The target was Ferredoxin III from Pseudomonadota, possibly a single domain of it: MADFTITLPSGRAWTPKFAESINEEKCIGCGRCFKVCGRDVLQLVGLNDEGERIAVGDDEDDDEYEKKVMTIANPENCVGCEACMKICPKKCYTHSAAQAA

The starting binder was this nanobody, numbered sequentially along its chain: DVQLVESGGGLVQPGGSLRLSCAASESFSFDYNHAWYRQGPGEQRELVAVILHLDLTGYADSVKGRFTISRDNAKNMVYLLMSNLRPEDTAVYYCNRFRYGPWGQGTQVTVSS

Every structure here was computed, and every verdict on binding is a prediction from a modelled interface rather than a measurement.

We began with L56I, in the binder's CDR2, where the leucine rested against the target's L8. This replacement was expected to weaken binding. No reliable bound arrangement emerged, so the new contacts were unknown, though isoleucine branches closer to the backbone and may have fitted poorly. The starting design remained our baseline, the best design so far.

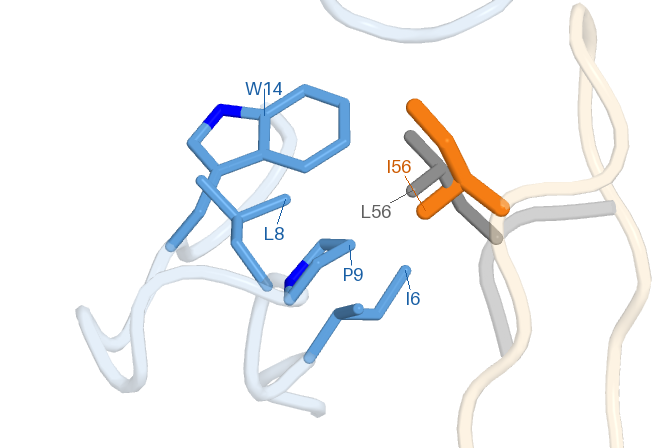
L56I near the target's I6, L8, P9 and W14, with the old side chain gray, the new one orange and the target's residues blue. Dashes in these pictures mark polar contacts in a single prediction; the text follows the consensus of the predictions, so the two can differ.

The next round paired H53Y and T57P in CDR2. The histidine lay against the target's R39 and V79 and hydrogen-bonded to R39, while the threonine only grazed the target's I6 and T7. When we introduced both, what we saw was roughly steady predicted binding. Tyrosine kept the packing without the hydrogen bond, hinting that the bond was worth little, and proline stayed peripheral. The baseline stood.

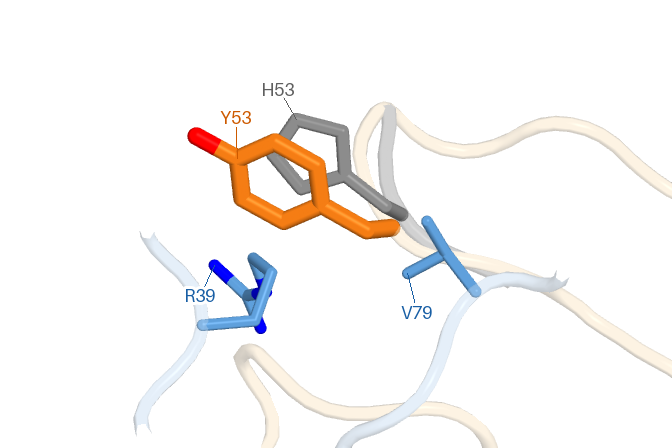
H53Y beside the target's R39 and V79.

Then came D31N in CDR1 with F98L in CDR3. D31 made a backbone hydrogen bond to the target's R39, and F98 touched the target's F18 and A98. For this pair, predicted binding held about level. N31 had no lasting contact, L98 kept only F18, and the binder's Y100 let go of the target's P75. Those lost contacts were apparently not decisive, but neither replacement was carried forward.

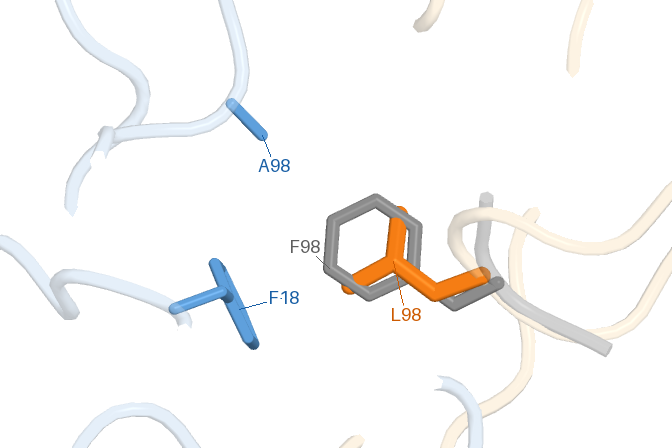
F98L beside the target's F18 and A98.

H53A returned to the histidine that met the target's R39 and V79. It was expected to improve binding, and it became the baseline. Alanine hardly reached either residue, and the binder's L56 lost the target's L8, so added contacts could not explain the gain. Since tyrosine had not helped in its pair, perhaps a ring here cost more in crowding than it earned.

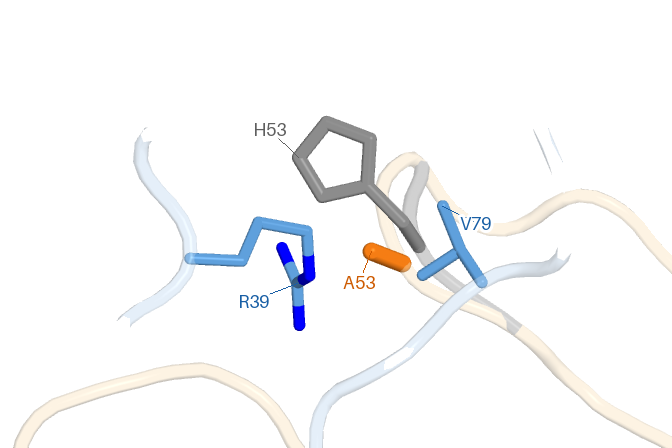
H53A beside the target's R39 and V79.

L52V shortened a CDR2 leucine that leaned on the target's I6 and W14. With it, the prediction was looser binding, and we kept the leucine. Valine retained I6 but lost W14, although the binder's L56 picked up the target's P9. The shorter side chain probably could not span this hydrophobic patch.

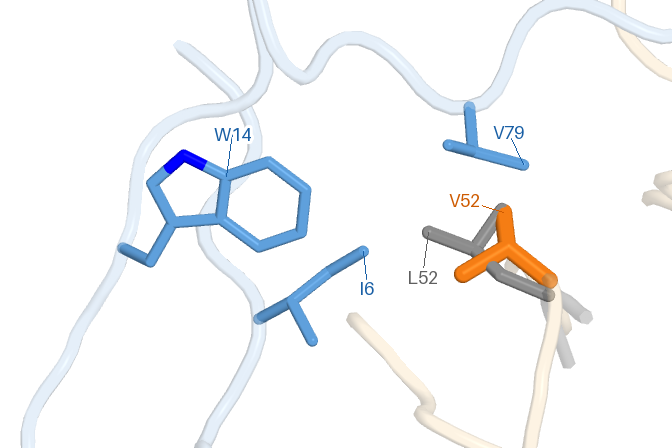
L52V among the target's I6, W14 and V79.

Next, two glycines changed together, through G58S in CDR2 and G101N in CDR3. G58 skimmed the target's F4, T5 and I6, and G101 had no lasting contact. The consequence was improved predicted binding, and both joined the baseline. S58 settled against F4 and hydrogen-bonded to the backbone of T5, while N101 still made no stable contact. Nearby, the binder's L56 gained the target's I6, and its F98 traded the target's A98 for F4. A small polar side chain suits an exposed backbone, making serine the likelier contributor, but the two were never tested apart.

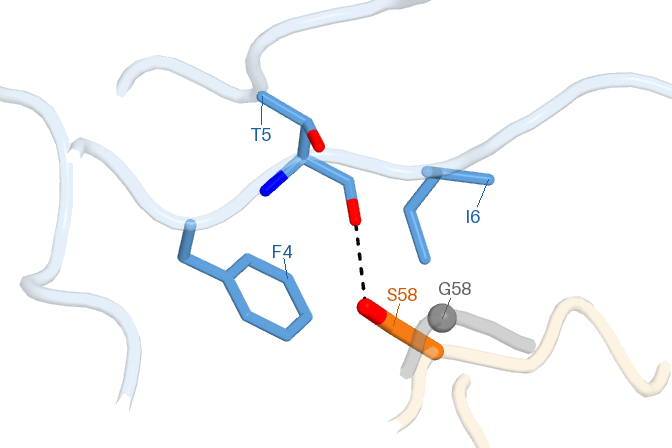
G58S beside the target's F4, T5 and I6.

Y32N replaced a CDR1 tyrosine that only brushed the target's R39 and N77. It was expected to weaken binding greatly, and was dropped. Asparagine brushed the same residues, but the binder's F30 lost both, and its N33 lost a hydrogen bond to the backbone of the target's E76. The tyrosine may have been holding the loop in shape for its neighbours.

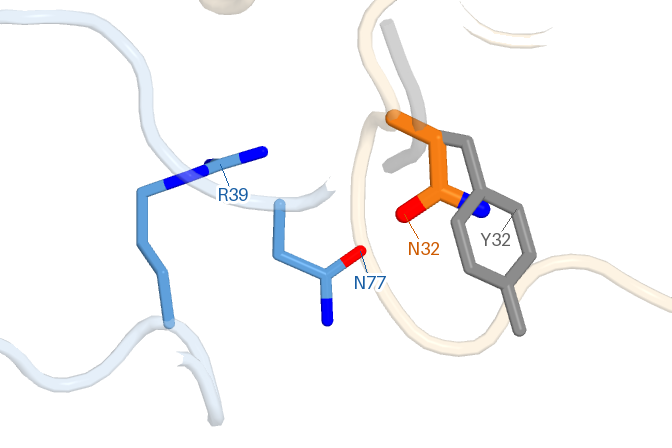
Y32N near the target's R39 and N77.

R99I removed a CDR3 arginine that lay along the target's F18 and formed a salt bridge with its E20. Once it was introduced, we saw looser predicted binding, so arginine stayed. Isoleucine touched F18 and the target's A98 but could not pair with E20, and the binder's N33 again lost its bond to the target's E76. New contacts elsewhere apparently did not cover these losses.

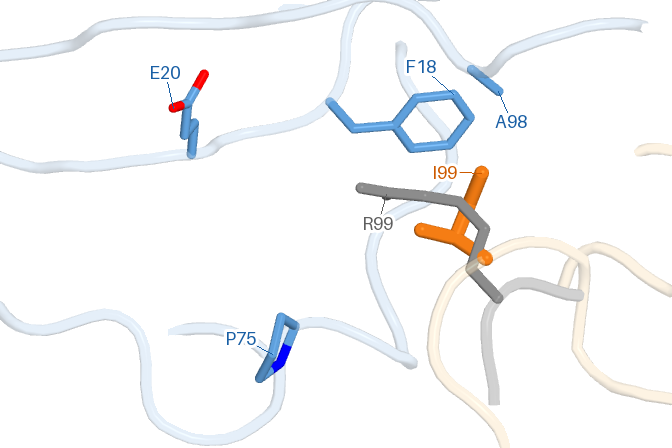
R99I among the target's F18, E20, P75 and A98.

R97L changed another CDR3 arginine, this one salt-bridged to the target's E76. Here predicted binding worsened, and the baseline was unchanged. Leucine lay against E76 without offering a charge, and the binder's N33 lost its bond to that residue's backbone. A nonpolar group was probably a poor neighbour for the carboxylate.

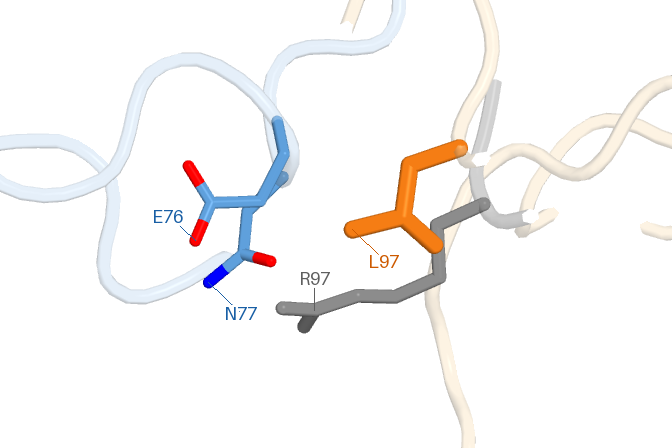
R97L beside the target's E76 and N77.

L52F put a ring in place of the CDR2 leucine, which in this baseline rested on the target's I6. It was expected to weaken binding sharply, and we set it aside. The model found no convincing placement for the binder. Taken with valine, this suggested a site that needed leucine's reach but could not accommodate a ring.

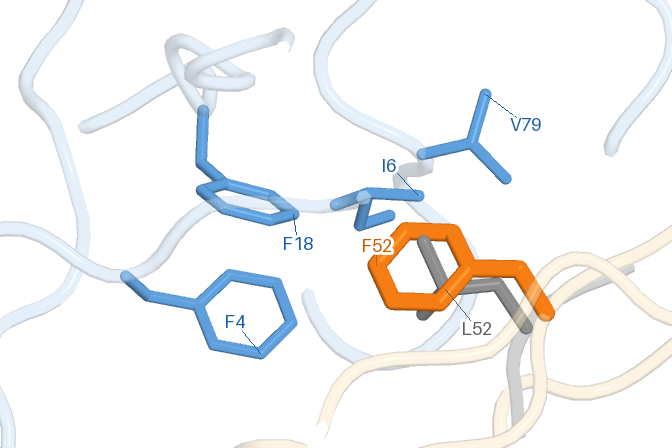
L52F among the target's F4, I6, F18 and V79.

R99N revisited the arginine that met the target's F18 and E20. Introducing it gave far looser predicted binding, with no trustworthy complex to inspect, and it was discarded. Asparagine is short and neutral, so it plausibly gave up both the salt bridge and the packing that isoleucine had preserved.

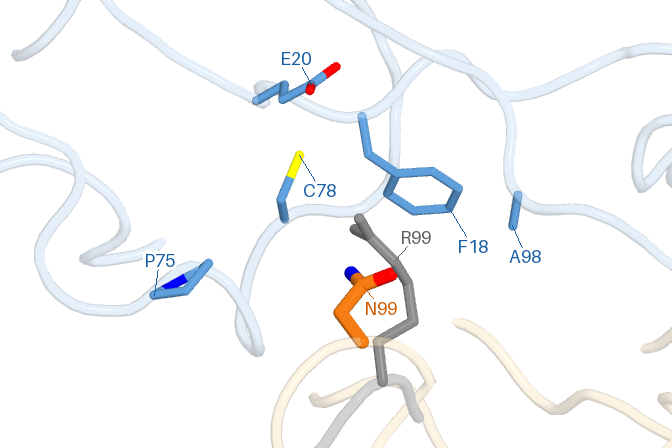
R99N among the target's F18, E20, P75, C78 and A98.

With R97F, we again replaced the arginine paired with the target's E76. Predicted binding worsened greatly, and R97 stayed. The binder's position was too uncertain to read contacts from. Like leucine, phenylalanine offered the acid no polar partner, and its rigid bulk may have added to the penalty.

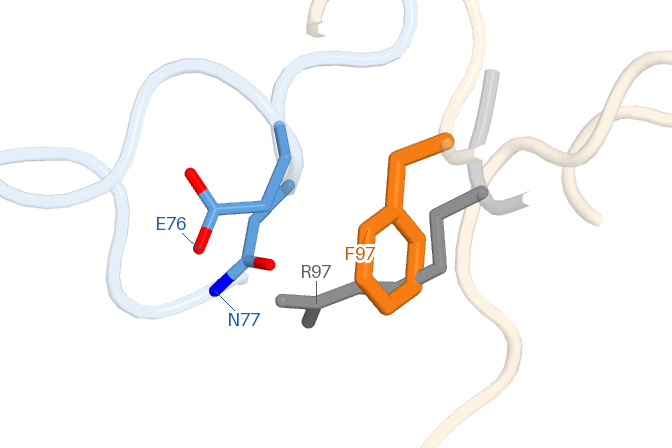
R97F beside the target's E76 and N77.

R99K put lysine where arginine met the target's F18 and E20. It was expected to weaken binding severely, and was not kept. No dependable complex emerged, so a positive charge alone did not seem to be enough. Arginine's reach and flat, hydrogen-bonding tip may have mattered, although why lysine fared worse than isoleucine was unexplained.

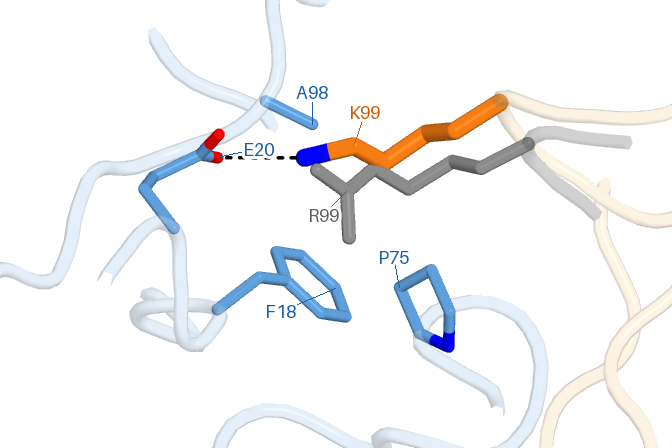
R99K among the target's F18, E20, P75 and A98.

N33T altered the CDR1 asparagine that hydrogen-bonded to the backbone of the target's E76 and C78. When it went in, the prediction was much looser binding, and we retained asparagine. The binding geometry was unresolved, but threonine's shorter side chain probably could not bridge both sites as an amide could.

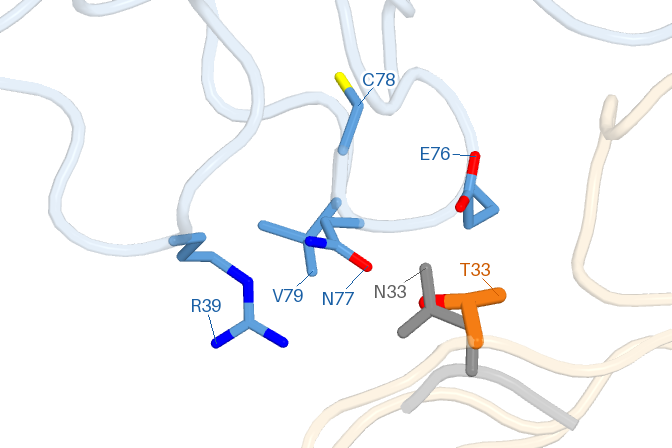
N33T near the target's R39, E76, N77, C78 and V79.

Another round combined L56I and T57V in CDR2. The leucine now touched the target's I6 and L8, while the threonine just grazed its I6 and T7. Together they made predicted binding far worse, with no credible docking, and both were dropped. L56I had already hurt alone on the starting design, so it was a suspect, but valine's share could not be separated.

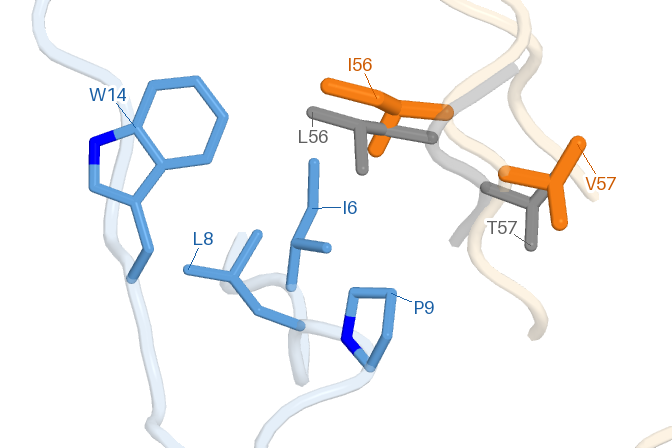
L56I and T57V near the target's I6, L8, P9 and W14.

F30Y added a hydroxyl to a CDR1 ring that sat against the target's R39 and N77. It was expected to weaken binding, so phenylalanine remained. Tyrosine touched the target's D40 instead of those two, suggesting that the hydroxyl drew the ring out of a better position.

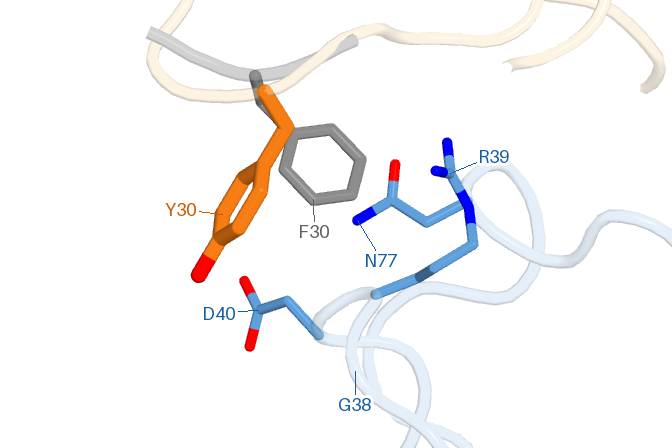
F30Y near the target's G38, R39, D40 and N77.

V50L lengthened a CDR2 valine that contacted the target's F4. On introducing it, we saw tighter predicted binding, and it entered the baseline. Leucine itself only skimmed the target's F4, F18 and A98. However, the binder's framework L47 moved from the target's A101 to A100, adding a backbone-to-backbone hydrogen bond, and its L52 regained the target's W14. The binder's R97 lost its salt bridge, and its F98 lost the target's F4. The benefit probably came from reseating the interface as a whole.

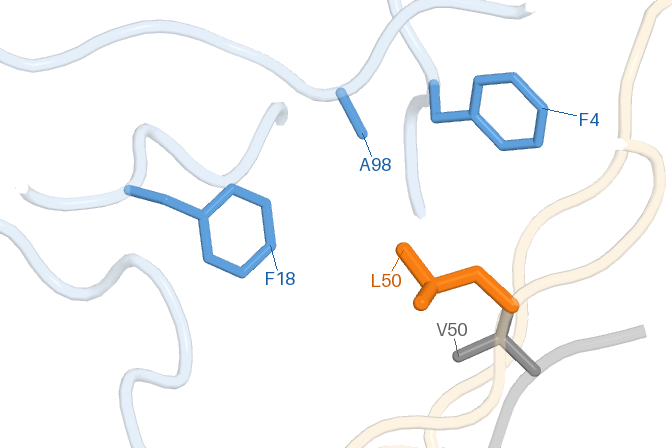
V50L near the target's F4, F18 and A98.

The best design overall carried V50L, H53A, G58S and G101N. Its predicted binding was far better than at the start, though its modelled interface was only moderately confident: DVQLVESGGGLVQPGGSLRLSCAASESFSFDYNHAWYRQGPGEQRELVALILALDLTSYADSVKGRFTISRDNAKNMVYLLMSNLRPEDTAVYYCNRFRYNPWGQGTQVTVSS

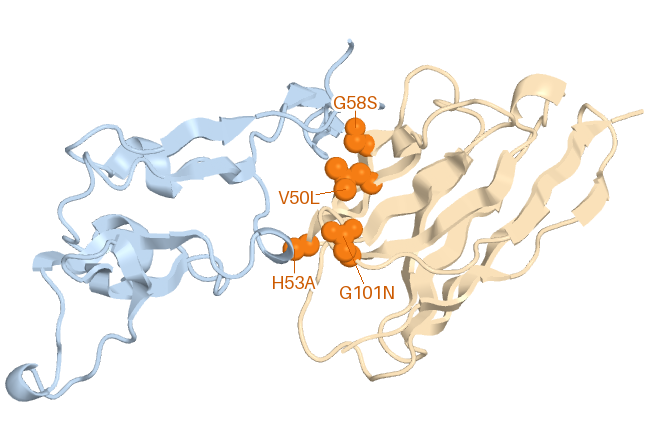
The final complex, with the target pale blue, the binder pale orange and the side chains that differ from the start as orange spheres.

So what did this target want? The predictions favored nonpolar cover for its F4, I6, W14 and F18, supplied by the binder's L47, L52, L56 and F98. They preferred leucine at binder positions 50, 52 and 56, a small alanine at 53, and serine at 58 beside the target's T5 backbone, though that serine was only tested alongside N101.

On the polar side, they favored the binder's N33 for the target's E76 and C78 backbone, its F30 against the target's R39 and N77, and its Y32 as likely loop support. Binder position 99 called for arginine specifically, to meet the target's F18 and E20. Arginine was also preferred at 97, even though its salt bridge was absent at the end. The things to avoid were nonpolar residues at 97, valine or a ring at 52, and the assumption that a similar side chain would do, since L56I, F30Y and R99K all weakened predicted binding.